Our target is a DUF3558 domain-containing protein from Nocardiaceae: MRSTGRHPLAAACASALLLTGCAASTQGSPVASGDASTESMTVASGPREPFDPCTIPKSAVTASGLDVSTERPDFAGITTYPGWQNCAWDGPTETPWYFLIVQSSINSLDQFLRSPQNVNQVPVHIGPRAAVQYNLSEDGDPPEGCRIALEAGGNLLIFILHKIGSKDLSGDPCAEVNKHAEDLQSHLPK

We start from this 66-residue minibinder: MSKEEEFDEKLSKKIDEAIEEKNYSKLRELYYSSPLTLDMLGIDYKEYEDEVLKKAKEALKKVKKK

The two are predicted to dock like this:
């Protein structure tokens, strides 16, 4: 309805609005909203590095039973991979039967789970988080590894547990990876 | 050299070193972390299972566990 906008009467009202309406209301909400800066959290870095799993506190890693002295941020000596971050630890120091890897990606969980190598997908909960437990198709029978994938703070997080293939002491990879994910999830973003 | 080629070269070296050292824990780590990475590059994982990962896979098949 433009008829009112063309009347000089609007000019008189505009002066009254100018004092408070614009300043108060617009500055209050629009400045916050006006720049869509409500999503500004997502714009803070743009396309970027995912969460770094090595920032999980060493005390939390130790409390979960992982050997923090074995913490390694690189993918087996390869320090970077585009769109991914990595951290790994061995199980308890005496005779570890497994290692744990946590990987973080800017990629989508749904797209990731469509890969045909990700088999035996089972919905689980890790604390308050919906997650998916699964195996690689090459993990064997019974599987020598187990994985949990979830989203946290806009990151795809993957907990990977695999047997070292060693020893007298070994457990259930899925039970163990679930335990570590439960122990560590509160330190993930959001 | 592309970043993907640089990554593949480094991975191949690490696999060779792990095999030489009989470090089967590291070899498993290299192997089982790599399929995820390749898949996220949009490469068909089975088609890319080439020279780099193939030697790790073959060495792991021969690992004797006691």
């Amino acid at each position: 309805m433009r008829s009112t906008g063309r009347h000089p009467l609007a000019a008189a009202c505009a002066s009254a609005l100018l004092l408070t309406g614009c300043a108060a209301s617009t500055q209050g909400s629009p400045v916050a909203s006006g720049d869509a800066s409500t999503e500004s959290m997502t714009v803070a870095s743009g396309p970027r590095e995912p969460f770094d799993p090595c920032t999980i506190p060493k005390s939390a890693v130790t409390a979960s039973g992982l050997d923090v002295s074995t913490e390694r941020p690189d993918f087996a000596g390869i320090t970077t991979y585009p769109g991914w971050q990595n951290c790994a630890w061995d199980g308890p120091t005496e005779t570890p039967w497994y290692f744990l890897i946590v990987q973080s990606s800017i990629n989508s969980l749904d797209q990731f789970l469509r890969s045909p190598q990700n088999v035996n997908q089972v919905p689980v909960h890790i604390g308050p988080r919906a997650a998916v437990q699964y195996n690689l198709s090459e993990d064997g029978d019974p599987p020598e590894g187990c994985r949990i994938a979830l989203e946290a703070g806009g990151n795809l997080l993957i907990f990977i547990l695999h047997k070292i293939g060693s020893k007298d002491l070994s457990g259930d990879p899925c039970a163990e990876v679930n335990k570590h994910a439960e122990d560590l999830q509160s330190h993930l973003p959001k | 050299m592309s970043k993907e080629e640089e990554f593949d070269e480094k991975l191949s070296k690490k696999i060779d070193e792990a095999i030489e050292e009989k470090n089967y824990s590291k070899l498993r780590e290299l192997y089982y972390s790599s399929p995820l990475t390749l898949d996220m590059l949009g490469i068909d994982y089975k088609e890319y299972e080439d020279e780099v990962l193939k030697k790790a896979k073959e060495a792991l098949k021969k690992v004797k566990k006691k």

The site on the target offers strands bearing hydrophobic side chains, such as W84, F99 and I101, alongside polar Q103 and S105. Around them lie loops carrying F75, I78, Y81 and N107, and a helix with Q111 and F112. Every structure and outcome here is a model's prediction, plausible but untested by experiment.

## Candidate 1: M40I

We begin in the binder's second helix, trading flexible methionine for branched isoleucine. The starting design has no reliable placement on the target, so we can't say what M40 touches. For the M40I variant, the predicted strength of binding stays about the same. The placement is still uncertain, and the starting sequence remains our working design.

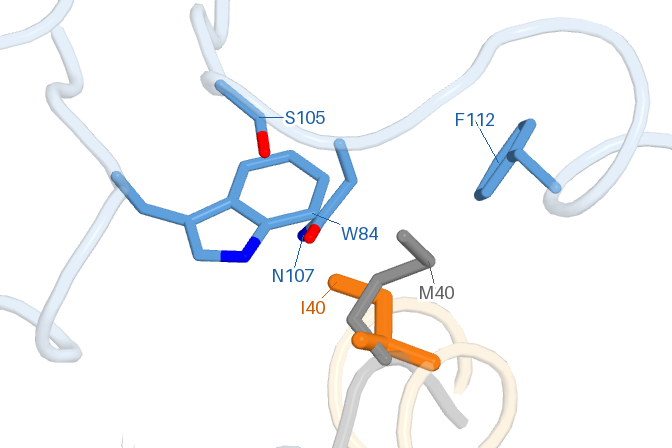
M40I is shown with target W84, S105, N107 and F112, the old side chain in gray, the new one in orange and target residues in blue. Throughout, dashed lines are the polar contacts of just the one model drawn; the text counts only contacts that most of the models share.

## Candidate 2: L41K

Next door, hydrophobic L41, also without assignable partners, becomes a positively charged lysine. If you make L41K in this binder, modelled binding stays roughly put. There is still no dependable interface to interpret, and we keep the leucine.

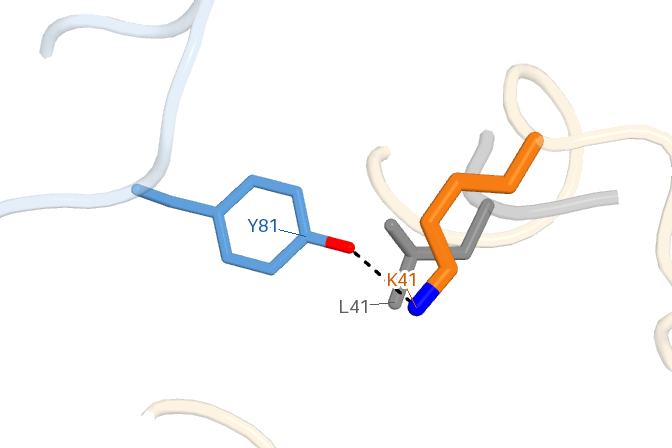
L41K is shown with target Y81.

## Candidate 3: K57A

In the binder's third helix, we trim K57, whose contacts are equally unknown, to alanine. For the K57A variant, predicted affinity stays about level with the working design. Removing the charge leaves the placement unresolved, so lysine stays.

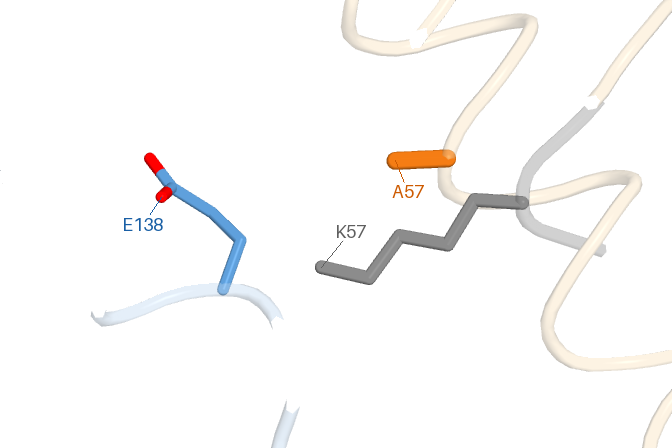
K57A is shown with target E138.

## Candidate 4: S33G

Back in the second helix, S33, with no established partner, gives up its side chain to become glycine. Set against the target, S33G brings a large gain in predicted affinity.

The binder now takes a definite position, with the backbone of G33 hydrogen-bonded to target Q103. Probably the absence of a side chain lets the helix lie close against the target's strands. This becomes our working design.

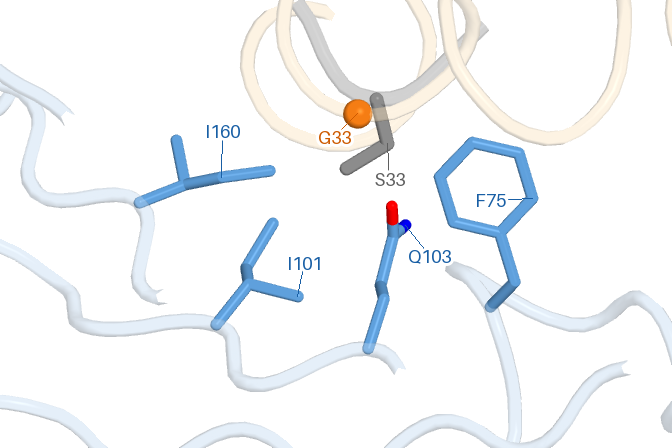
S33G is shown with target F75, I101, Q103 and I160.

## Candidate 5: G33A

Now we add a methyl group to that glycine, whose backbone bonds to target Q103. For the G33A variant, the computed strength of binding shrinks sharply. The model can no longer place the binder with confidence. Alanine generally suits a helix better than glycine does, but here even a methyl seems to block the approach. We keep G33.

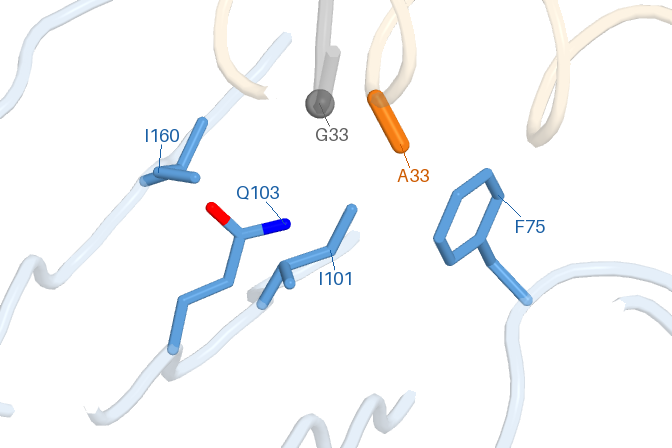
G33A is shown with target F75, I101, Q103 and I160.

## Candidate 6: V63L

V63, in the binder's third helix, makes no lasting contact with the target. If you lengthen it to leucine, predicted binding goes down.

Leucine finds no steady partner either, though contacts change elsewhere: binder L11 leaves target I78, for example, while binder F7 meets target F75. These changes don't clearly explain the loss. Valine stays.

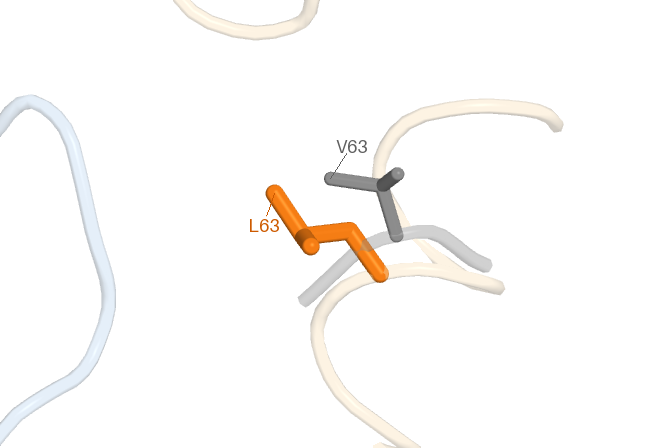
V63L is shown, with no target residue near enough to draw.

## Candidate 7: L41Y

In the working design, binder L41 rests against target Y81, and we replace it with tyrosine. For the L41Y variant, expected affinity falls.

The tyrosine touches target N107 instead and hydrogen-bonds to it, while binder M40 loses target G83. The new polar contact apparently can't repay the lost hydrophobic packing, so we keep leucine.

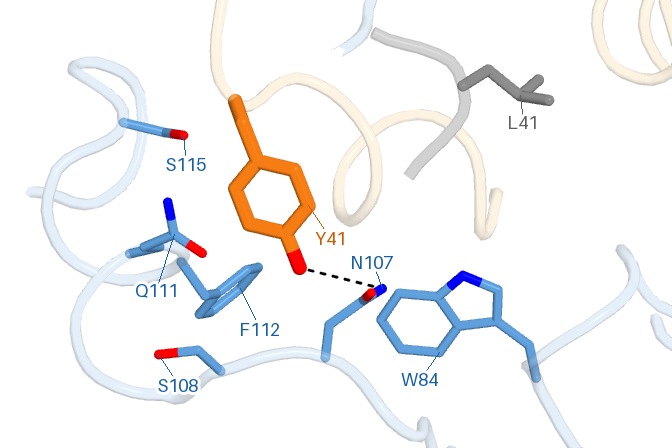
L41Y is shown with target W84, N107, Q111 and F112, the old binder overlaid on the new pose.

## Candidate 8: R28P

Binder R28, in the second helix, lays its long side chain against target F99 and I164. We substitute proline, and the prediction is a loss in affinity.

Proline only grazes target F99, K163 and I164. The binder shifts, its L30 leaving target F75 and its K26 nearing the likewise positive target R72. Shorter reach and strain in the helix may both contribute. Arginine stays.

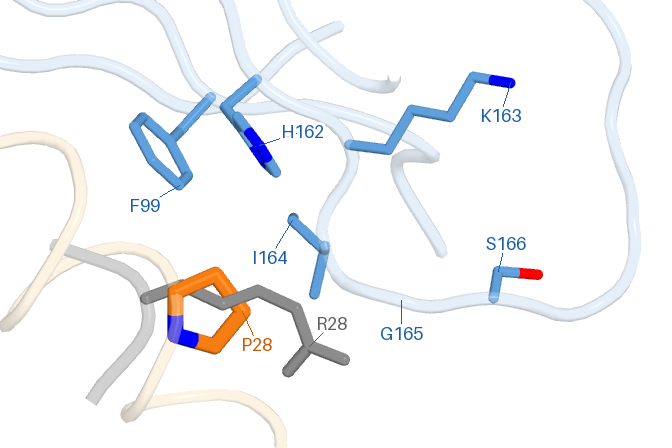
R28P is shown with target F99, K163 and I164.

## Candidate 9: V63F

We return to binder V63, still without a steady target partner, and try phenylalanine. For the V63F variant, the modelled strength of binding shrinks.

The ring doesn't engage the target, and distant contacts are both gained and lost. With leucine also unfavorable, extra bulk may disturb the binder's own packing, though the contacts don't establish that. We keep valine.

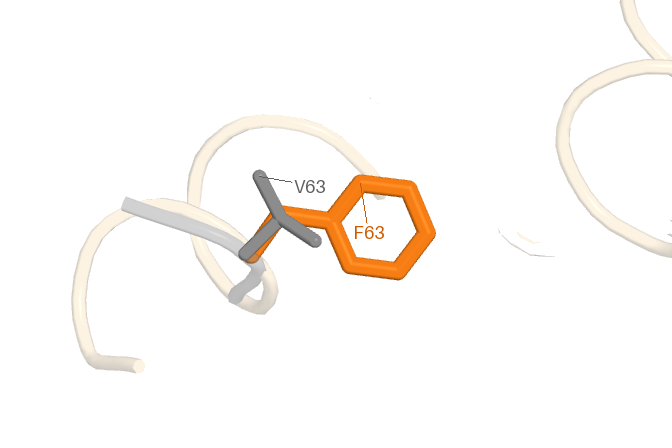
V63F is shown, with no target residue within drawing range.

## Candidate 10: G33V

Here branched valine replaces binder G33, the backbone partner of target Q103. If you make G33V, predicted binding goes far down, and the binder again has no reliable placement. Serine, alanine and valine all share that result, suggesting there is no room for a side chain. Glycine stays.

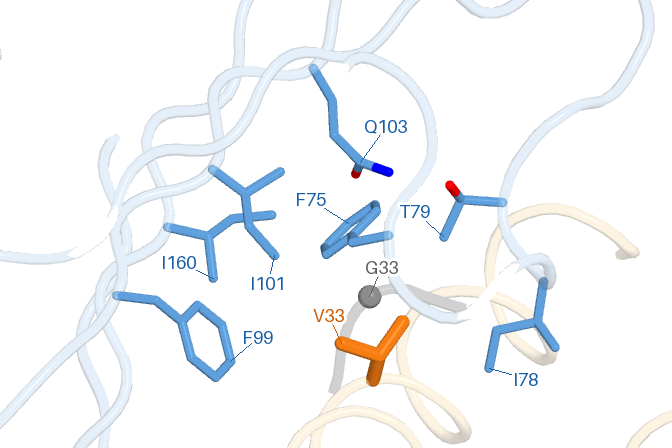
G33V is shown with target F75, I78, I101, Q103 and I160.

## Candidate 11: D39F

Binder D39, in the second helix, hydrogen-bonds to target N107 and touches target F112. With phenylalanine in its place, predicted affinity rises relative to the working design.

The ring lies against target N107, Q111 and F112. The hydrogen bond goes, as does binder L36's contact with N107, but broader packing, with no charge to bury, probably outweighs both. We carry D39F forward alongside S33G.

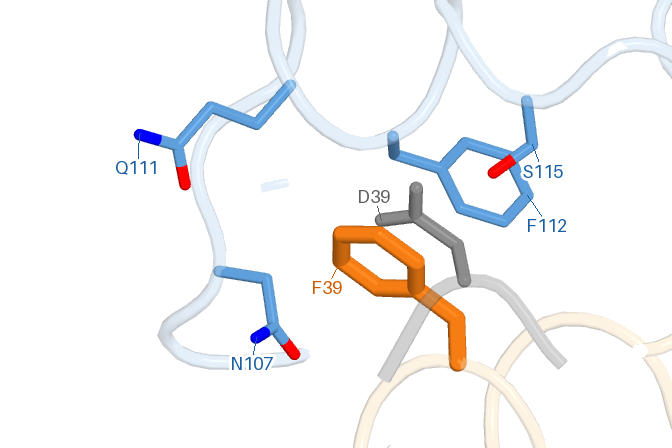
D39F is shown with target N107, Q111, F112 and S115.

## Candidate 12: T37P

In the same helix, binder T37 sits against target W84, and we change it to proline. For T37P, the model gives a gain in affinity.

P37 keeps W84 and adds both packing and a backbone hydrogen bond with target Y81. Proline's nonpolar ring suits aromatic neighbors, and its rigidity may hold the backbone in a useful shape. T37P joins the working design.

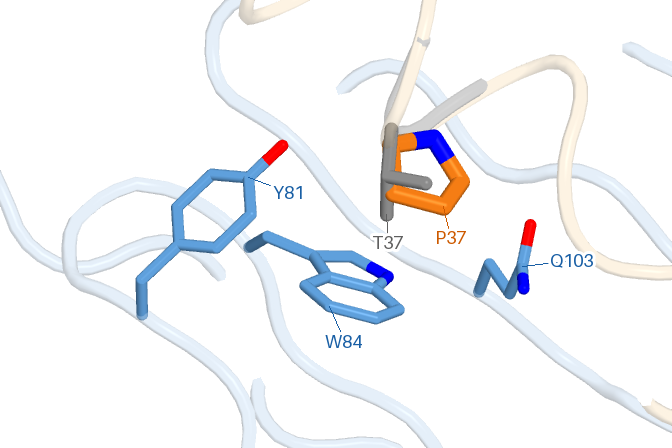
T37P is shown with target Y81, W84 and Q103.

## Candidate 13: F39P

Now proline replaces binder F39, which spans target N107, Q111 and F112. For the F39P variant, the predicted strength of binding shrinks greatly.

Of those three partners only F112 remains, and binder L36 loses target S105. Proline likely covers too little of this patch, and it may also distort the helix. We keep phenylalanine.

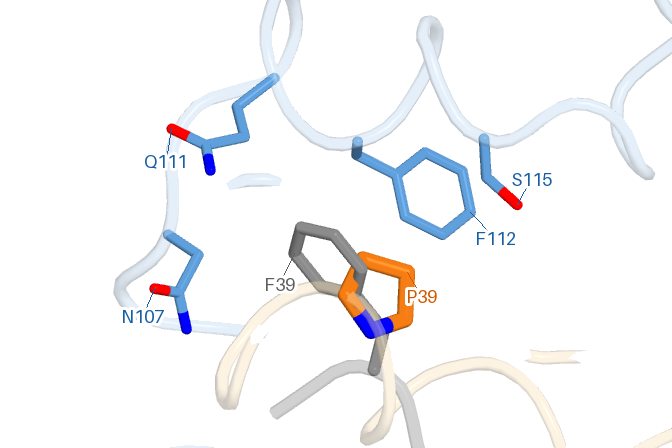
F39P is shown with target N107, Q111, F112 and S115.

## Candidate 14: K10E

In the binder's first helix, K10 leans on target I78. If you reverse its charge with glutamate, computed binding goes down steeply.

E10 still touches I78, but the binder moves, separating its R28 from target F99 and its L36 from target S105. The local contact doesn't explain this; an altered charge balance is one possibility. Lysine stays.

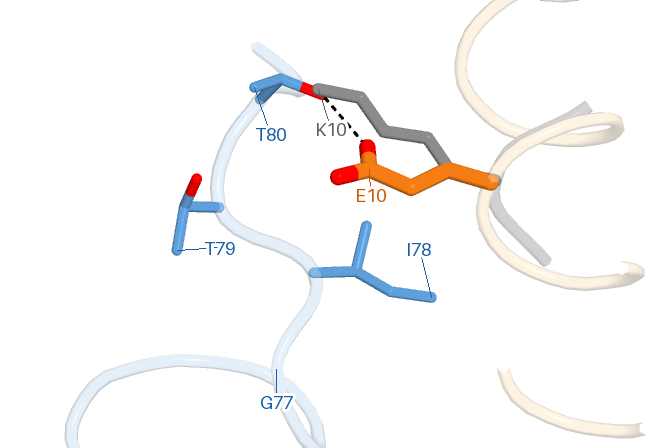
K10E is shown with target G77, I78, T79 and T80.

## Candidate 15: L36Y

Binder L36, in the second helix, nestles among target Q103, S105, F112 and I158. With tyrosine there, predicted affinity falls relative to the working design.

Y36 holds no steady target contact, and the binder repositions, bringing its P35 against target F75 and W84. The larger, more polar ring probably can't fit the space that leucine fills. We keep leucine.

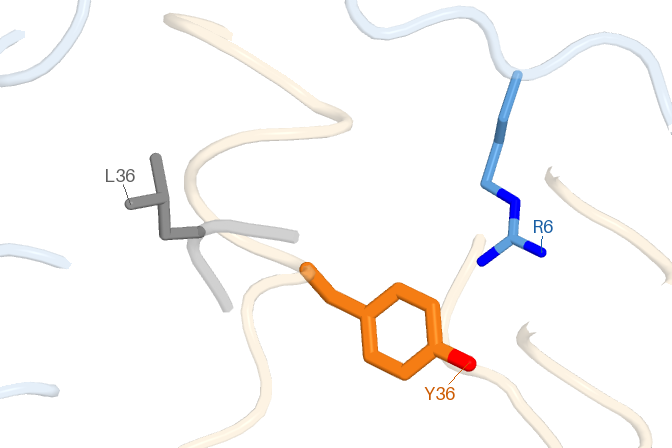
L36Y is shown with target R6, the old binder overlaid on the new pose.

## What this target wants

The best design overall is S33G+T37P+D39F, with a confidently modelled interface and far better predicted binding than the start: MSKEEEFDEKLSKKIDEAIEEKNYSKLRELYYGSPLPLFMLGIDYKEYEDEVLKKAKEALKKVKKK

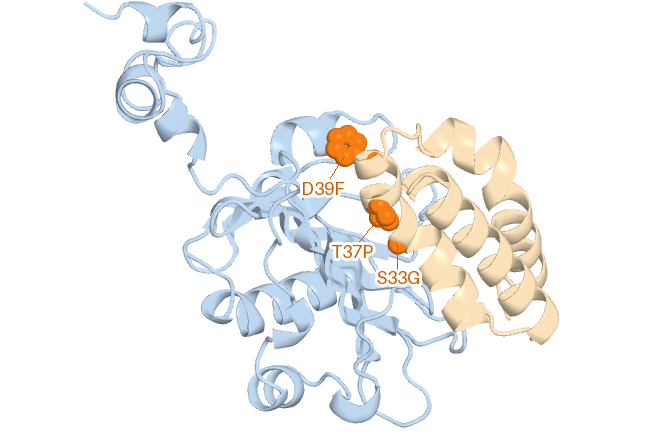
The final complex has the target in pale blue, the binder in pale orange and side chains that differ from the start as orange spheres.

The predictions favor a binder whose second helix lies close to the target, above all through glycine at 33, beside target Q103. They favor leucine at 36, proline at 37 against target Y81 and W84, phenylalanine at 39 against target F112, and leucine at 41 against target Y81. They also support keeping the long R28 over target F99 and I164, and lysine at 10, which joins binder F7, L11 and K14 around target I78.

They argue against a side chain at binder position 33, proline at 28 or 39, tyrosine at 36 or 41, glutamate at 10 and, for less clear reasons, extra bulk at 63.